# A nanobody against a helix and strand of cytidine deaminase

The site on this cytidine deaminase from Actinomycetota poses a mixed chemical problem. A helix presents aliphatic side chains among lysines, a glutamate and an arginine, while a nearby strand offers backbone hydrogen-bonding groups. A binder has to cover the nonpolar surface and accommodate the charges around it. All structures, and all verdicts on whether binding rose, fell or held, came from computation rather than measurement.

Target sequence: MKRVSENEKLQILAKSTAIRLERSQGAAVRDLTGRTYVATNVSLPSLTLDALEATLAAAISSGASGIEAFSIWGEPASARALTAMNEFAPQAEQV

Starting nanobody: EVQLAESGGGLVEPGGSLRLSCAASGRTSTILLMGWGRQAPGKQRELVATISSEGDSVYVDSVKGRFTISRDNAKNTVYLQMNSLKPEDTAVYYCNAHVLISPHEPGDSWGQGTQVTVSS

The two are predicted to dock like this:
């Protein structure tokens, strides 16, 4: 019940994050403790991450033990990003 | 770092209307969402509505169709139009800003609250 509005909030966070930084993709994840992480895609000659990869890196490096839900706005997640998400949190729900 | 100033609470009869306002100041560039929560006596605070600068909004089911959230980005101000008020809407209403507390982690900032009482 509460997850419906929390998932909608996650969706608008993914969108807002991308728009605020004028990027083509945004992502938001919610970890198993309810903390939220946001990021956009990264596009440098020597470092290319889609938004989900960047957001997952932020969550993992901050000590998250799993992901409950994630949302992507803009360009779809890469196969590499979805594979990484499945490795870390196979039960995570895309919303 | 973000300051929230809310107004517009009061006493109203069932079926009546109120409009809440909240102006944000300080480091407003860190705000992703603005909105409202409420806390009734003996209950936990619940999200009522939130809105992004792009105009995307979320409501708790109990207020859908009766409450409308809107935002004036130039003034960093959010409004909650509350129509068809019921005694169950009686609560302290808190302005909320969902702000970046670190580069990748948003969190909540809350105002001081304004009382809304719906009774005959």
């Amino acid at each position: 019940m509460k997850r419906v509005s929390e998932n909608e909030k996650l969706q608008i966070l993914a969108k807002s994050t991308a728009i605020r930084l004028e990027r083509s993709q945004g992502a938001a994840v919610r970890d198993l403790t309810g903390r939220t992480y946001v990021a956009t895609n990264v596009s440098l000659p020597s470092l290319t991450l889609d938004a989900l990869e960047a957001t997952l890196a932020a969550a993992i490096s901050s000590g998250a033990s799993g992901i409950e839900a994630f949302s992507i706005w803009g360009e779809p997640a890469s196969a590499r990003a979805l594979t990484a998400m499945n490795e870390f949190a196979p039960q995570a729900e895309q919303v | 770092e973000v300051q929230l100033a809310e107004s517009g609470g009061g006493l109203v009869e069932p079926g009546g209307s109120l409009r809440l306002s909240c102006a944000a100041s300080g480091r407003t560039s860190t705000i992703l969402l603005m909105g409202w929560g409420r806390q009734a006596p003996g209950k936990q605070r619940e999200l009522v509505a939130t809105i992004s600068s792009e105009g995307d909004s979320v409501y708790v089911d109990s207020v859908k169709g009766r409450f409308t959230i809107s935002r004036d980005n130039a003034k960093n101000t959010v409004y909650l139009q509350m129509n068809s008020l019921k005694p169950e809407d009686t609560a302290v209403y808190y302005c909320n800003a969902h702000v970046l507390i670190s580069p990748h982690e948003p969190g909540d900032s809350w105002g001081q609250g304004t009382q809304v009482t719906v009774s005959s």

Residues are numbered sequentially along each chain, not by an antibody scheme. At the start, the binder's CDR1 and CDR2 lay against the target helix, and CDR3 reached from the helix to the strand around target V38. Each trial mutated the template, meaning the best design up to that point.

## The helix face around target I12

In trial 1, following L33W in CDR1, predicted binding was greatly reduced. The leucine had packed against target K9, I12 and L13, whereas the tryptophan variant could not be placed with confidence. The indole was probably too large for this stretch of helix.

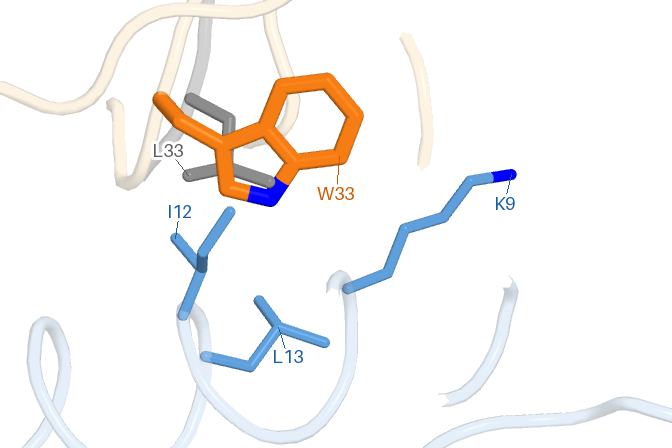
L33W beside target K9, I12 and L13, with the old side chain gray, the new one orange and target residues blue. Each close-up shows one of several predicted models, with close polar atoms joined by dashes; the text follows the consensus of the predictions, so the two can differ.

In trial 2, the binder carrying S53A and V58I in CDR2 showed a predicted gain in affinity over the template. Position 53 made no steady contact before or after. V58 had packed on target S5, E8 and I12, and the isoleucine covered E8, K9 and I12. Its extra carbon may have fitted better against the nonpolar stems of the charged residues, although the mutations were not tested separately. Both were carried forward.

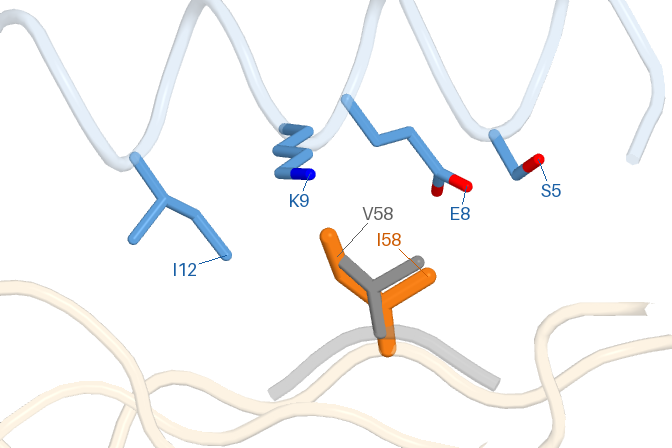
V58I with target S5, E8, K9 and I12.

The I58S variant of trial 3 was predicted to lose much of its affinity. The packing on target E8, K9 and I12 gave way to a complex with no reliable arrangement. A small, polar serine presumably could not cover the surface that isoleucine had buried.

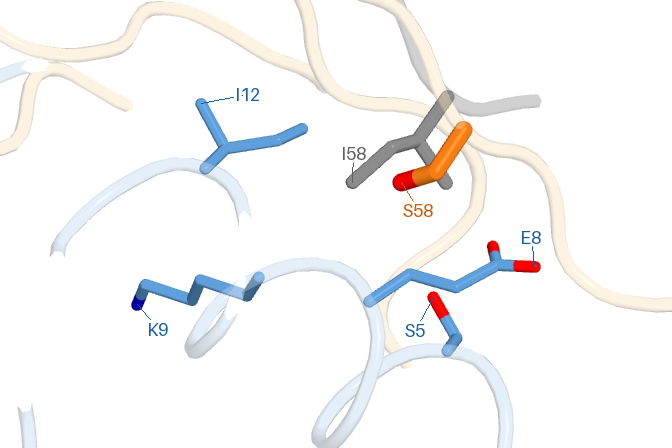
I58S with target S5, E8, K9 and I12.

Trial 4 combined L33G and S52N, and was modelled as a far worse binder than the template. L33 had rested on target K9 and L13, and S52 had only grazed I12 and S16. The variant had no dependable binding mode. Removing the leucine side chain was a plausible cause, but its effect was not isolated.

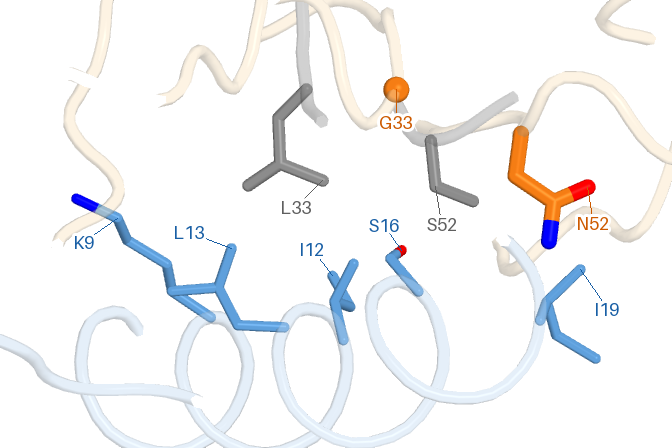
L33G and S52N with target K9, I12, L13, S16 and I19.

Following I58Q and E105D in trial 5, computed binding fell sharply. In the template, I58 packed on the helix, while E105 in CDR3 formed a salt bridge with target R35 and lay against Y37. The new complex was too uncertain to read. A polar amide on the helix or a shorter reach toward R35 could each have contributed.

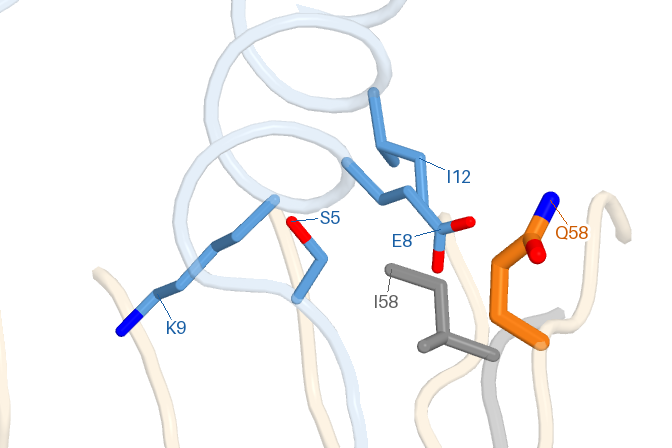
I58Q with target S5, E8, K9 and I12.

## The CDR2 rim and the target strand

In trial 6, the binder carrying S57R showed a predicted loss of affinity. The serine had brushed target I12, and the arginine found no steady partner. So small a change in contacts did not explain the loss.

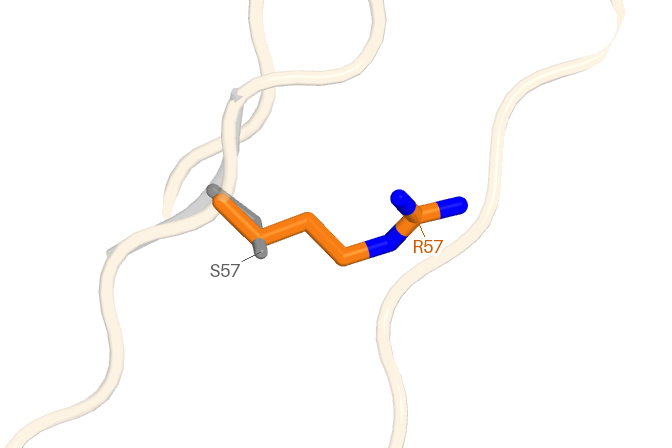
S57R, with no target residue close enough to be drawn.

The L33W and L100A variant of trial 7 was expected to lose affinity heavily. L33 had packed on target K9 and L13, while L100 in CDR3 made only glancing contact with R20 and V38. No credible pose emerged, as with L33W alone, so trimming L100 did not compensate for the tryptophan.

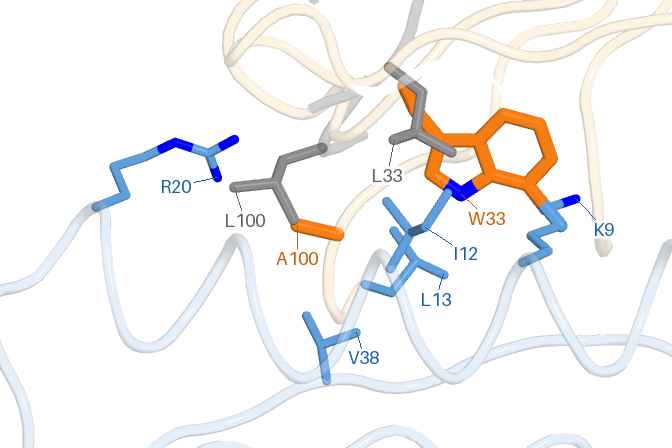
L33W and L100A with target K9, I12, L13, R20 and V38.

Trial 8 paired D56I with P106I, and was predicted to bind about as well as the template. D56 had packed on target I12 and K15 and formed a salt bridge with K15; isoleucine kept only the K15 packing. At 106, isoleucine retained the proline's contacts with target T36 and V38, reached L13 and added a backbone hydrogen bond to T36.

Elsewhere, binder L33 gained target I12 and binder L47 gained S5, while L33 and I58 lost K9 and H98 lost L13. A gain on the strand may have offset a loss on the helix, but the pair could not establish that. Neither mutation was kept.

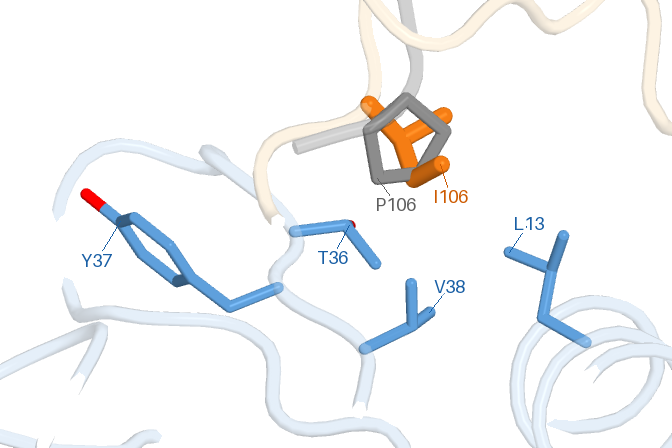
P106I with target L13, T36, Y37 and V38.

Following D56E in trial 9, predicted binding was much weaker. Glutamate preserved the salt bridge and packing with target K15 but lost I12. Binder E54 also stopped packing on target S16, although L33 picked up I12. The longer acid apparently disturbed the local fit, and keeping the charge was not enough.

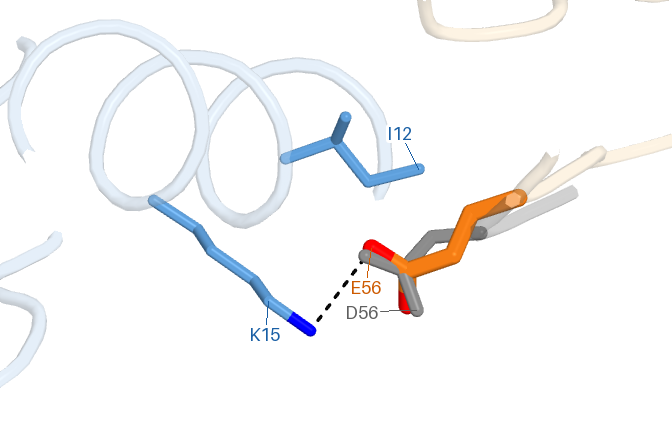
D56E with target I12 and K15.

## CDR1 and CDR3 around target K9 and L13

In trial 10, the binder carrying L32G showed a large predicted loss of affinity. Leucine had packed on target L13, which glycine scarcely reached. The binder shifted, losing the contacts of E54 with target I19 and H98 with K9, along with the backbone-to-backbone hydrogen bond from H104 to V38. L32 therefore seemed to help position the whole interface.

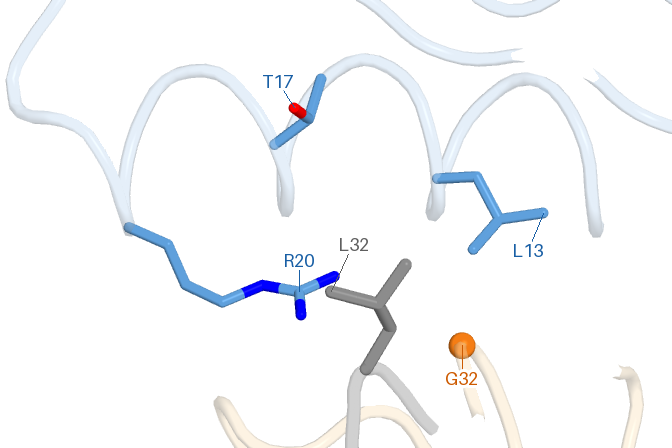
L32G with target L13, T17 and R20.

The H98I and D108Q variant of trial 11 lost affinity in the prediction. H98 had packed on target K9 and L13, but isoleucine only skimmed L13. Neutral glutamine gave up the salt bridge between D108 and K9, and binder L33 lost K9 too. Poorer engagement of that lysine was a likely cause, though it could not be assigned to either mutation.

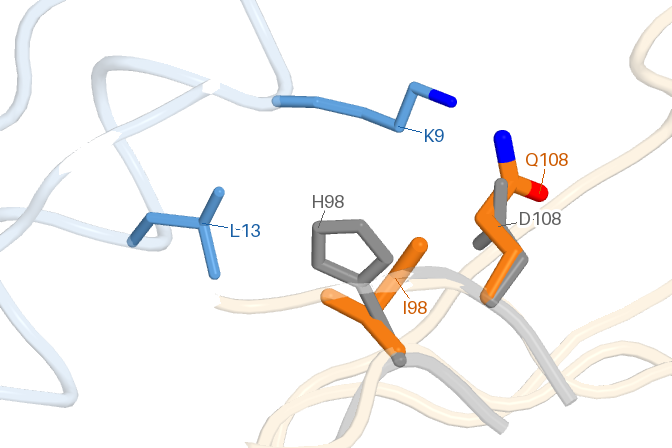
H98I and D108Q with target K9 and L13.

Trial 12 introduced M34L in CDR1 and V99R in CDR3, and was modelled as a better binder than the template. Neither position contacted the target steadily, before or after, and the salt bridge from binder D108 to target K9 disappeared. The contacts left the gain unexplained, though they suggested that this bridge was dispensable. Both mutations entered the template.

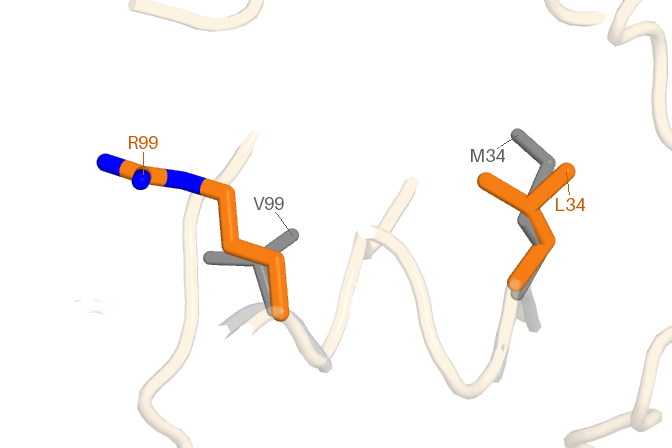
M34L and V99R, with no target residue close enough to be drawn.

Following D56E and L100F in trial 13, computed binding dropped steeply. The template had D56 against target I12 and K15, with L100 just touching R20 and V38, but the variant could not be positioned reliably. D56E had already been costly alone, so the result said little about phenylalanine at 100.

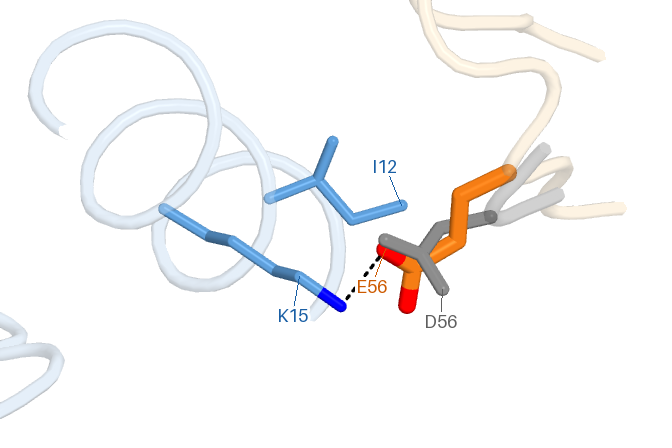
D56E with target I12 and K15.

## Side-chain shape on the helix and strand

In trial 14, the binder carrying L33I showed a severe predicted loss of affinity. Isoleucine still packed on target K9 and L13, but the binder moved. Its S29 and I31 made backbone hydrogen bonds to target R20 and L32 reached T17, while H104 lost its hydrogen bonds to V38 and its packing on A58. Branching closer to the backbone may have changed how CDR1 sat, pulling CDR3 off the strand. With the tryptophan and glycine variants, this suggested a position sensitive to both size and shape.

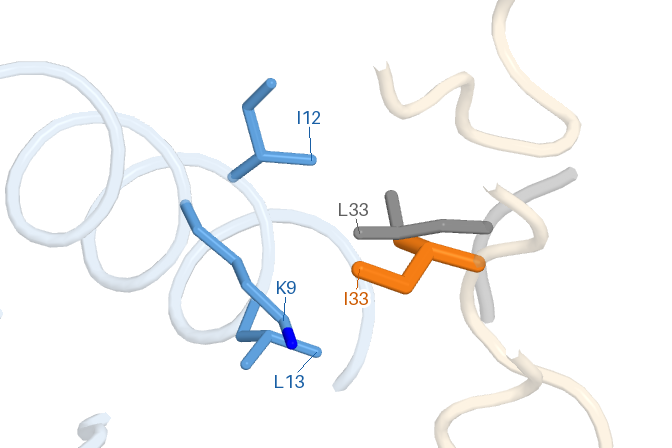
L33I with target K9, I12 and L13.

The S52N and I58L variant of trial 15 was predicted to lose affinity. Asparagine turned a marginal contact into a hydrogen bond with target S16, and leucine added V4 to the E8, K9 and I12 that isoleucine had covered. Binder L33 gained target I12, while E54 exchanged packing on S16 for K15. The added contacts did not account for the outcome, and neither mutation could be singled out.

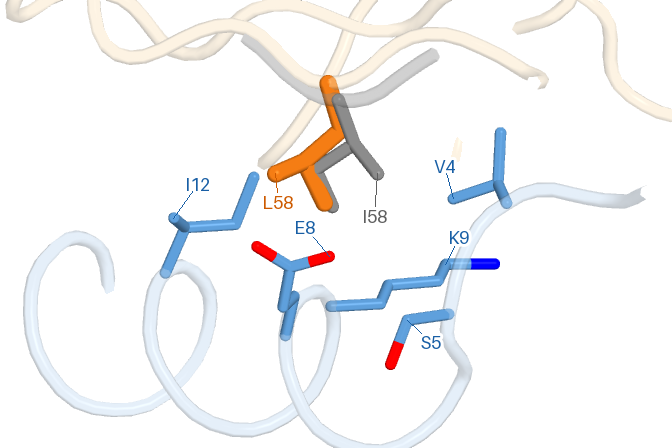
I58L with target V4, S5, E8, K9 and I12.

Trial 16 made P106V alone, and was modelled as a better binder than the template. Valine kept the packing on target T36 and V38 and added a backbone hydrogen bond to T36, as isoleucine had in trial 8. Proline lacks the amide hydrogen needed to donate such a bond, and valine suits an extended backbone, so better strand pairing was the likely reason. Binder L33 also gained target I12, T50 gained K9 and E105 gained Y37, while H98 lost L13. The mutation was kept.

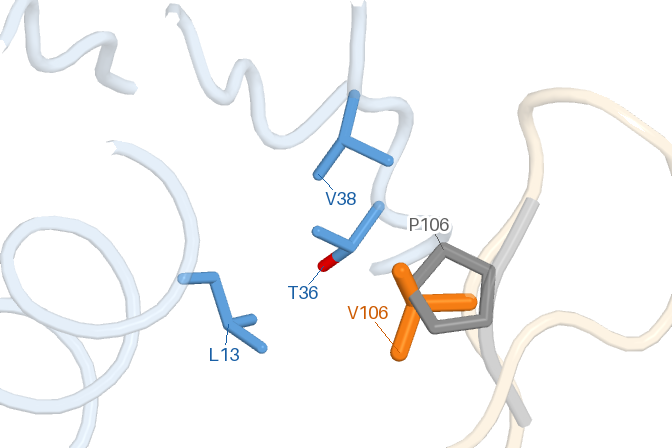
P106V with target L13, T36 and V38.

## What the target wants from a binder

The best design carried M34L, S53A, V58I, V99R and P106V. It had a confidently modelled interface and was predicted to bind far better than the starting nanobody.

Final nanobody: EVQLAESGGGLVEPGGSLRLSCAASGRTSTILLLGWGRQAPGKQRELVATISAEGDSIYVDSVKGRFTISRDNAKNTVYLQMNSLKPEDTAVYYCNAHRLISPHEVGDSWGQGTQVTVSS

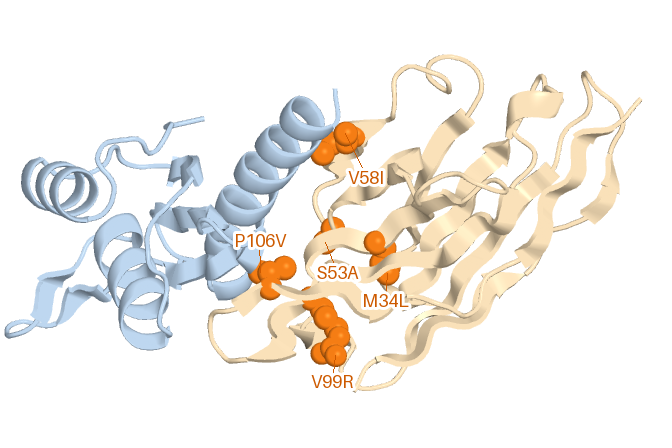
The final complex, with the target pale blue, the binder pale orange and the side chains that differ from the start as orange spheres.

On the helix, the predictions favored well-fitted aliphatic side chains: binder L32 on target L13, L33 across K9, I12 and L13, and I58 on E8, K9 and I12. Around these sat polar partners, with binder D56 paired to target K15, E54 hydrogen-bonded to S16 and H98 to K9. Framework Q44 also bonded to target K2, although neither it nor E54 was mutated.

On the strand, the predictions favored backbone pairing, from binder H104 to target V38 and from V106 to T36, with E105 lying against Y37. Position 106 did best with a β-branched residue able to donate a backbone hydrogen bond.

They disfavored glycine at 32, tryptophan or isoleucine at 33, glutamate at 56, arginine at 57 and serine at 58. Glycine at 33 and glutamine at 58 also fared badly, though only in paired mutations. Throughout, the predictions favored nonpolar cover of the helix held together with pairing to the strand, and extra contacts alone were no guarantee of a gain.